User: The target is a DUF1993 domain-containing protein from Pseudomonadota.

Target sequence: MSLTQLLVPSYRNMLRTLSGLLEKAERQLADRTDELLSARLAADMYPLATQIRFAAYQAQEAVYRLHGQAVPESVQAVADEARNAGEAPGSIADARARLDEALAFLDGVSDDALDDRADQAVVVEVPGGIIFDMTGESFVRDWALPQFYFHVITAYAILRNQGVEIGKADFVPHMFAYLRPGTAPAG

Starting nanobody, numbered sequentially: EVQLQASGGGLVQAGGSLRLSCAASGRTSSIFRMAWFRQAPGKEREFVTAISLESGSTSYTDSVKGRFTISRDNAKNTVYLEMNSLKPEDTAVYYCATENVLRVFLLGGGGVYDYWGQGTQVTVSS

Computed backbone of the complex, before any changes:
């Protein structure tokens, strides 16, 4: 299994999904986007503005961590912005810009960039001296993908809960690339 | 458990300055971000500013930008709030609060400040 071909297309597809969901939300709820960006599923969960930015951040962070590199200040700033977005949510355009930046980053990742990292040590140190010792494979499986999908799904759920008309077709629009010709439902 | 001690409040005339401090003790390694909130009489508590103890990244509410500066001294587990060009509208009890490392990085939730100081009164006379 190519780690690159598992991780990078997963990130790319879902970041594009998030941008599309935000576009639909803006069209449907035009003058209420501030309320939308501040909405949460629970009082102790991050709002939409934060969920989008964490997804964008994590799609870049994972690549640096797999190469044993420190996350650059410019990328770290996205996570800081995410944590502040409950108080300073910005606009839908601001959120989409962070998704676009992450997509541009991923476009620069070669098709096999991560493939030699599956058995390599990946050490995640979080503030407070907490350290997780993983391999590239376990980091992708147990940290990177679950954390990323948590934010993507939470963003979808916030939007749906707020009345945006979206469904599973909007969540996985990339699946239409695999549609067998002639099997699409009529009308 | 984290304990927070806010100090430095007082009475000052409009245009004046004050410096607040918030010292943390206890399990300070669990602190990711420290923030100042304020609450005027009869109003909801509102966010003022925050600083990450890890990165030094800052955030300010619009009404205080350019007038207030938050800073940190990680060796003393203390954050400071320099308040300049004070206005009567800044009159409030100022609270410091902390955001936990585990909540931020592992629990997938946030925006909940786990520990709060007692607050310090700032009164700006016209």
């Amino acid at each position: 299994m190519s780690l690159t071909q598992l991780l990078v297309p997963s990130y790319r597809n879902m970041l594009r999904t998030l941008s599309g969901l935000l576009e639909k939300a803006e069209r449907q709820l035009a003058d209420r986007t501030d309320e939308l960006l501040s909405a949460r599923l629970a009082a102790d969960m991050y709002p939409l503005a934060t969920q989008i930015r964490f997804a964008a951040y994590q799609a870049q962070e994972a690549v640096y961590r797999l190469h044993g590199q420190a996350v650059p200040e410019s990328v770290q700033a996205v996570a800081d912005e995410a944590r502040n977005a409950g108080e300073a949510p910005g606009s839908i355009a601001d959120a989409r810009a962070r998704l676009d930046e992450a997509l541009a980053f991923l476009d620069g990742v070669s098709d096999d960039a991560l493939d030699d990292r599956a058995d390599q040590a990946v050490v995640v140190e979080v503030p407070g001296g907490i350290i997780f010792d993983m391999t590239g494979e376990s980091f992708v499986r147990d940290w990177a993908l679950p954390q990323f999908y948590f934010h993507v799904i939470t963003a979808y759920a916030i939007l749906r809960n707020q009345g945006v008309e979206i469904g599973k077709a909007d969540f996985v629009p990339h699946m239409f690339a695999y549609l067998r010709p002639g099997t699409a439902p009529a009308g | 458990e984290v304990q927070l001690q806010a100090s430095g409040g007082g009475l000052v005339q409009a245009g004046g300055s004050l410096r607040l401090s918030c010292a943390a003790s206890g399990r300070t390694s669990s602190i990711f971000r420290m923030a100042w909130f304020r609450q005027a009489p009869g109003k909801e508590r509102e966010f003022v500013t925050a600083i990450s103890l890890e990165s030094g990244s800052t955030s300010y509410t619009d009404s205080v930008k350019g007038r207030f500066t938050i800073s940190r001294d990680n060796a003393k587990n203390t954050v400071y709030l320099e308040m300049n060009s004070l206005k009567p509208e800044d009159t409030a009890v100022y609270y410091c609060a902390t955001e936990n490392v585990l909540r931020v990085f592992l629990l997938g939730g946030g925006g909940v400040y786990d520990y709060w100081g007692q607050g310090t009164q700032v009164t700006v006379s016209s």

Advisor: All structures and binding outcomes here are computed predictions, with nothing measured in a lab.

User: In the first round, what if the nanobody changes F to Y at position 32, in CDR1, and G to N at position 110, in CDR3?

Advisor: The pair is predicted to impair binding. Neither design can be placed reliably on the target, so contacts offer no explanation.

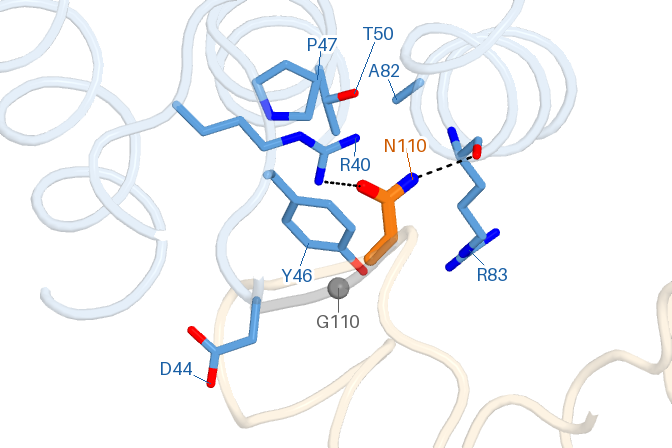
G to N at position 110 near target D44, Y46 and R83, with the old side chain gray, the new orange and target residues blue. Throughout, dashed lines are the polar contacts of just the one model drawn; the discussion ignores those that don't recur across predictions.

User: What about F to M at position 105, in CDR3?

Advisor: Predicted binding is impaired again. A flexible side chain replaces an aromatic ring, but placement remains too uncertain to say what is lost.

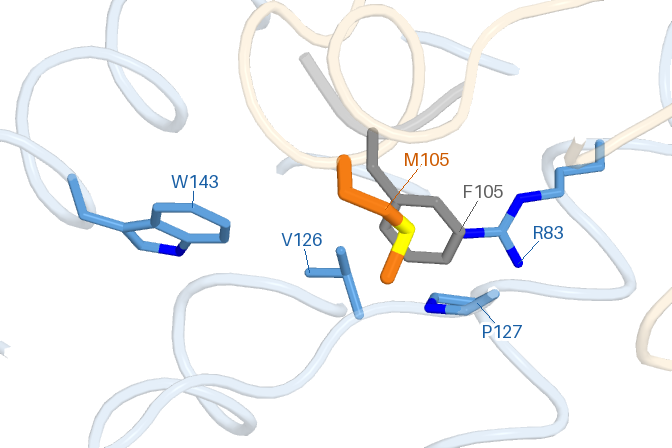
F to M at position 105 near target V126, P127 and W143.

User: And V to A at position 104, next door?

Advisor: This is predicted to improve binding, and it becomes the running best. A credible pose emerges, with the A104 backbone hydrogen-bonding to target Y46. The smaller side chain may let the loop approach more closely.

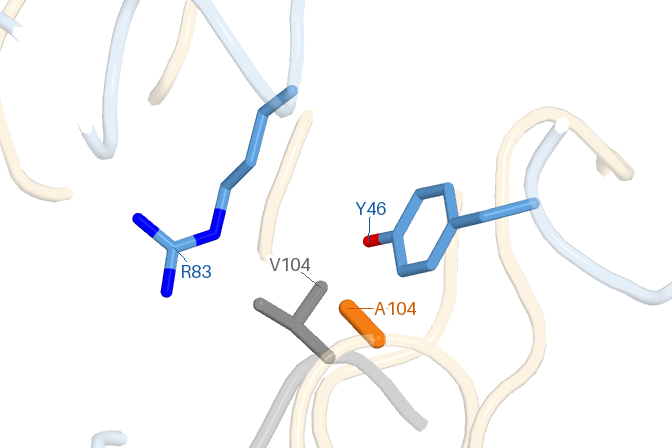
V to A at position 104 near target Y46 and R83.

User: How does V to I at position 101, also in CDR3, fare?

Advisor: It is expected to impair binding. V101 rests against target P127, whereas isoleucine leaves the pose uncertain. Perhaps there is little room for an extra carbon.

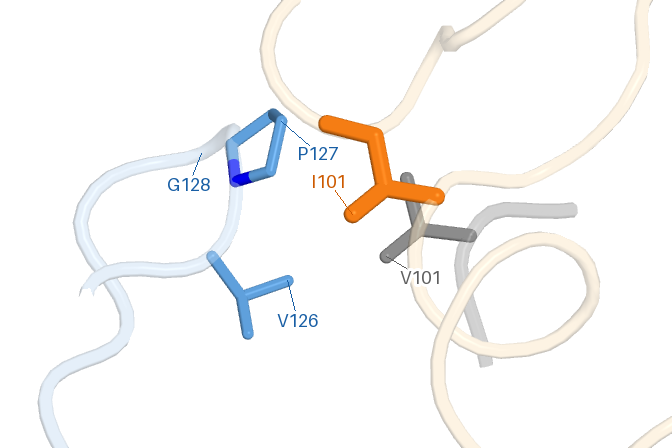
V to I at position 101 near target V126, P127 and G128.

User: What does G to D at position 108, further along that loop, do?

Advisor: Predicted binding is essentially unchanged, so the running best stands. Glycine grazes target M45, Y46, Q51 and F150. Aspartate lies against F150, but its charge finds no partner.

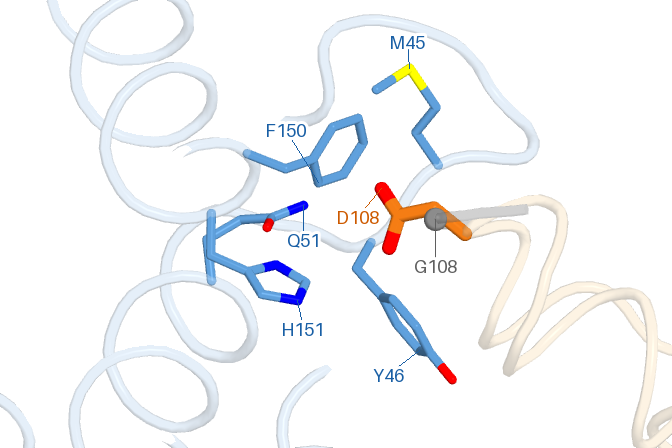
G to D at position 108 near target M45, Y46 and F150.

User: Suppose L to R at position 107 accompanies G to D at position 108?

Advisor: Together they are predicted to improve binding greatly, and both enter the running best. L107 has no lasting contact. R107 packs against target F54 and Q58, hydrogen-bonds to Q58 and forms a salt bridge with E61, despite the positive target R83 nearby. D108 just brushes target Y46.

Nanobody F105 also settles against target V124, F132 and W143. Salt bridges from nanobody R33 to target E87 and nanobody R103 to target D44 disappear, as does nanobody E54's packing against target P127. Since D108 alone makes little difference, the long, positive arginine probably drives the gain, though it is not tried without D108.

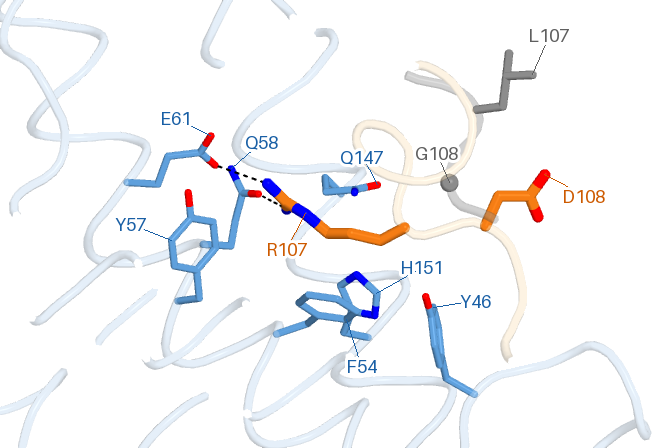
L to R at position 107 and G to D at position 108 near target F54, Q58 and E61, with the old binder overlaid on the new pose.

User: Next, L to F at position 106 with G to E at position 109, both in CDR3?

Advisor: The prediction is sharply impaired binding. F106 keeps leucine's contact with target W143 but loses the backbone hydrogen bond to Q147. E109 gives up glycine's backbone bond to target Y46 and brings negative charge near D44. Nanobody R107's hydrogen bond moves from target Q58 to Q147. Charge repulsion is plausible, but either change could be responsible.

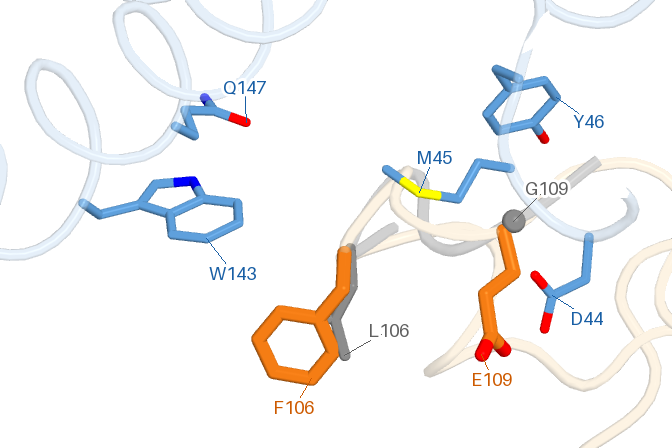
L to F at position 106 and G to E at position 109 near target D44, Y46, W143 and Q147.

User: And F to M at position 105 with G to D at position 109?

Advisor: These are predicted to impair binding severely, leaving no dependable pose. In the running best, F105 sits among target V124, V126, F132 and W143, while the G109 backbone bonds to target Y46. Methionine may fill that hydrophobic patch less well, and aspartate may repel target D44, but the effects cannot be separated.

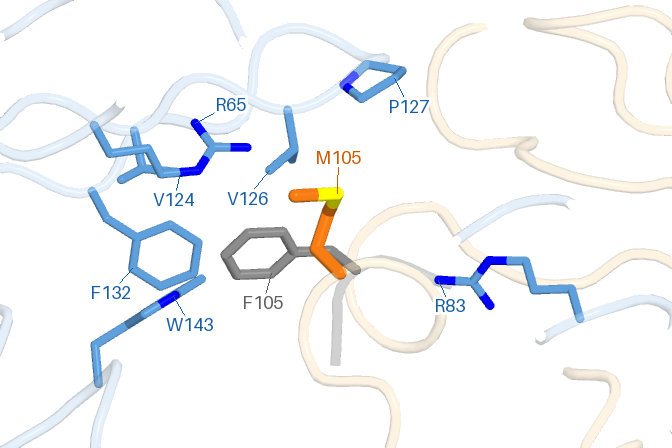
F to M at position 105 near target V124, V126, F132 and W143.

User: What happens with R to S at position 107?

Advisor: This change alone greatly impairs predicted binding, and the pose becomes uncertain. Serine is short and neutral, so it presumably cannot replace arginine's reach to target F54 and Q58 or its salt bridge with E61.

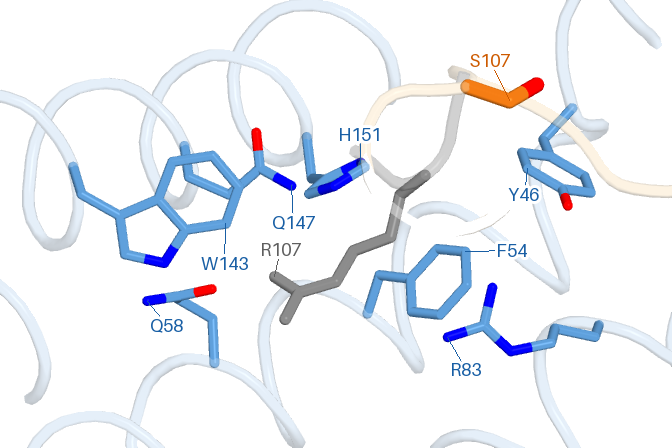
R to S at position 107 near target F54, Q58 and R83, with the variant overlaid on the earlier pose.

User: And R to D at position 107?

Advisor: Binding is expected to be heavily impaired. Aspartate makes no persistent contact. Nanobody F105 loses target V124 and F132, and L106 loses its bond to target Q147. New packing, including nanobody D108 against target M45 and F150, does not compensate. Arginine appears to anchor the surrounding loop.

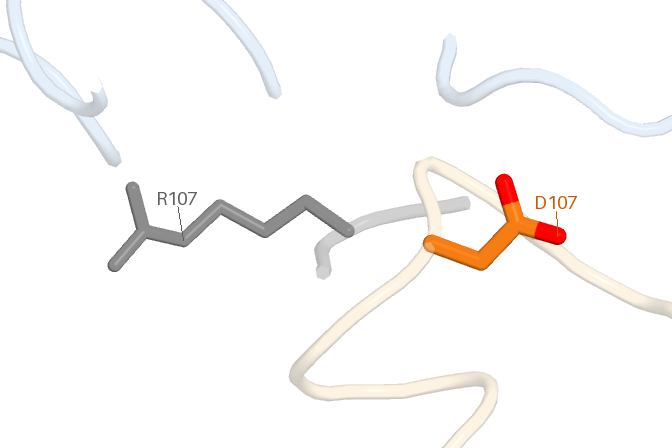
R to D at position 107, with the old binder overlaid on the new pose and no target residue close enough to draw.

User: What about S to T at position 57, in CDR2, with L to F at position 106?

Advisor: The combination is predicted to impair binding substantially. T57 still lies against target D80 but hydrogen-bonds to it instead of N84, while nanobody S55 loses its bond to D80. Nanobody R33 gains a bond to target N84. F106 retains leucine's contacts with target W143 and Q147. These modest rearrangements do not explain so large a drop or single out either change.

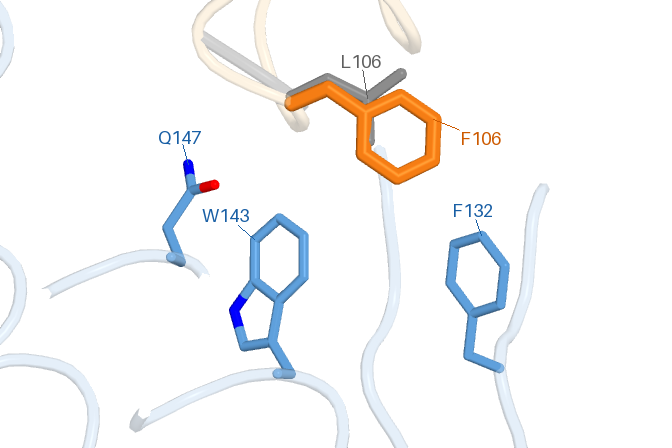
L to F at position 106 near target F132, W143 and Q147.

User: How about S to Q at position 29, in CDR1?

Advisor: Predicted binding improves, and Q29 joins the running best. Serine skims target G128, and the longer glutamine also brushes P127. Such faint contacts leave the reason unclear.

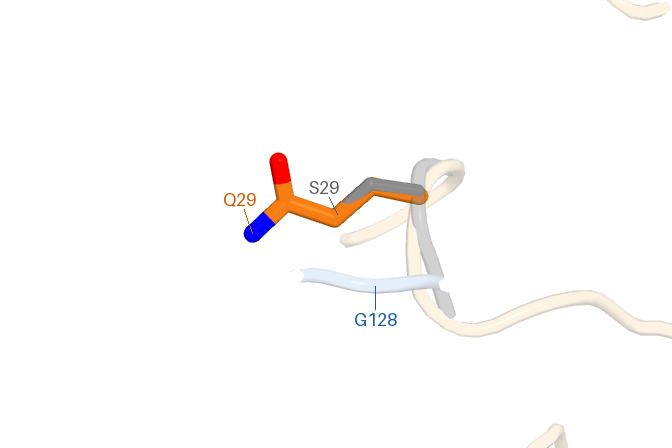
S to Q at position 29 near target G128.

User: Back in CDR3, what of G to P at position 109?

Advisor: Proline is predicted to impair binding markedly, with no reliable placement. G109 now lies lightly against target D44, M45 and Y46. The loop may need a backbone shape that glycine allows and proline's ring prevents.

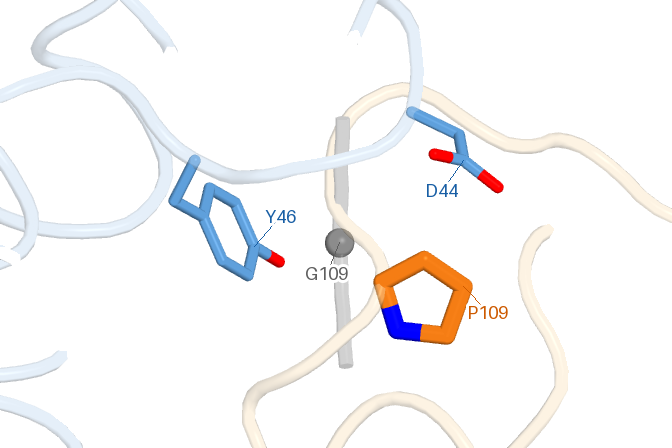
G to P at position 109 near target D44 and Y46.

User: And V to I at position 101 with R to Y at position 107?

Advisor: Predicted binding is strongly impaired, and the pose is unresolved. In the running best, V101 meets target P127, while R107 lies against target F54 and Y57 and bonds to Q58 and E61. Tyrosine cannot form that salt bridge, but I101 is unfavorable alone too, so both may contribute.

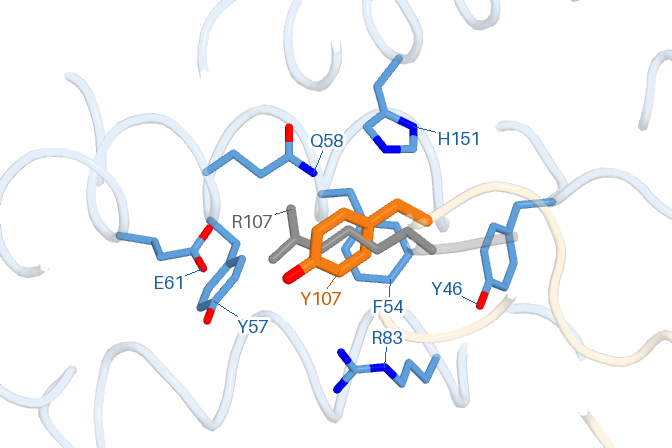
R to Y at position 107 near target F54, Y57, Q58 and E61.

User: What does E to I at position 99, at the base of CDR3, do?

Advisor: It is expected to impair binding greatly. Glutamate only grazes target Y46, and isoleucine has no stable contact, yet the pose shifts. Nanobody A104 loses its backbone bond, by now to target R83, and F105 leaves target V124 and V126. New polar contacts, including nanobody R33 with target N84 and E87, do not compensate. E99 may help hold the loop in shape.

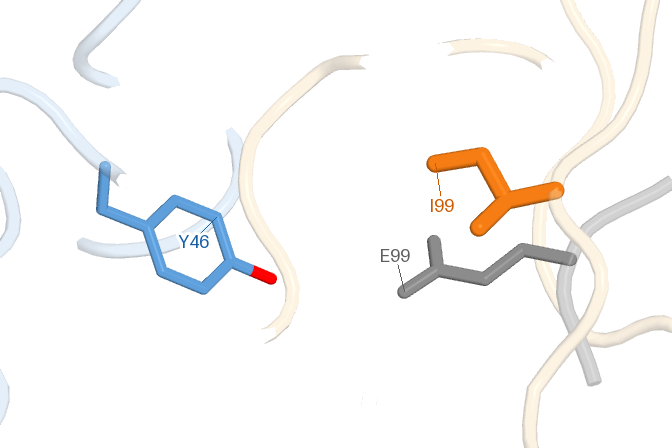
E to I at position 99 near target Y46.

User: And G to W at position 109?

Advisor: This is predicted to impair binding by a wide margin. W109 presses against target D44 and makes a backbone hydrogen bond to Y46, while nanobody R33 and S59 gain bonds to target N84. Those additions do not explain the loss. Every replacement tried here, alone or paired, fares poorly, suggesting that glycine's flexibility or small size matters.

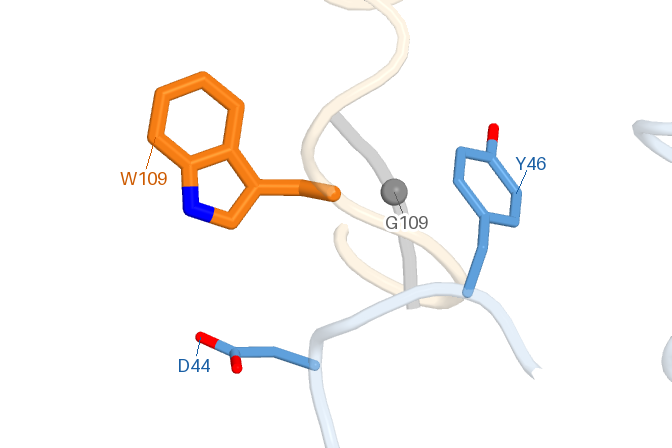
G to W at position 109 near target D44 and Y46.

User: Which design is best overall, and what does this target want?

Advisor: The best carries Q29, A104, R107 and D108. It has a confidently modelled interface and is predicted to bind far better than the start.

Final sequence: EVQLQASGGGLVQAGGSLRLSCAASGRTQSIFRMAWFRQAPGKEREFVTAISLESGSTSYTDSVKGRFTISRDNAKNTVYLEMNSLKPEDTAVYYCATENVLRAFLRDGGGVYDYWGQGTQVTVSS

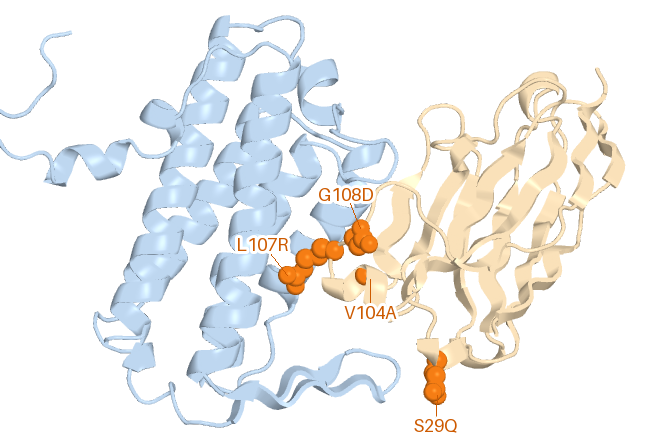
The final complex, with the target pale blue, the nanobody pale orange and side chains differing from the start as orange spheres.

The predictions favor an interface centered on CDR3. Position 107 needs arginine's length and positive charge to reach target F54, Y57, Q58 and E61. Aromatic F105 suits the hydrophobic patch of target V124, V126, F132 and W143, beside L106, which meets target W143 and Q147. Small A104 bonds through its backbone to target R83, and compact V101 fits against target P127.

Around this core, nanobody F32 and R33 engage target R83, and serines 55, 57 and 59 meet target D80 and N84. Nanobody F47 rests against target E87, and V112 against target D44. Glutamine is preferred to serine at nanobody position 29.

The predictions also favor keeping nanobody G109 and E99, despite their light contacts. They argue against extra bulk at 101 or 104, methionine at 105 and short or acidic residues at 107. Phenylalanine at 106 is suspect, though it appears only alongside other changes.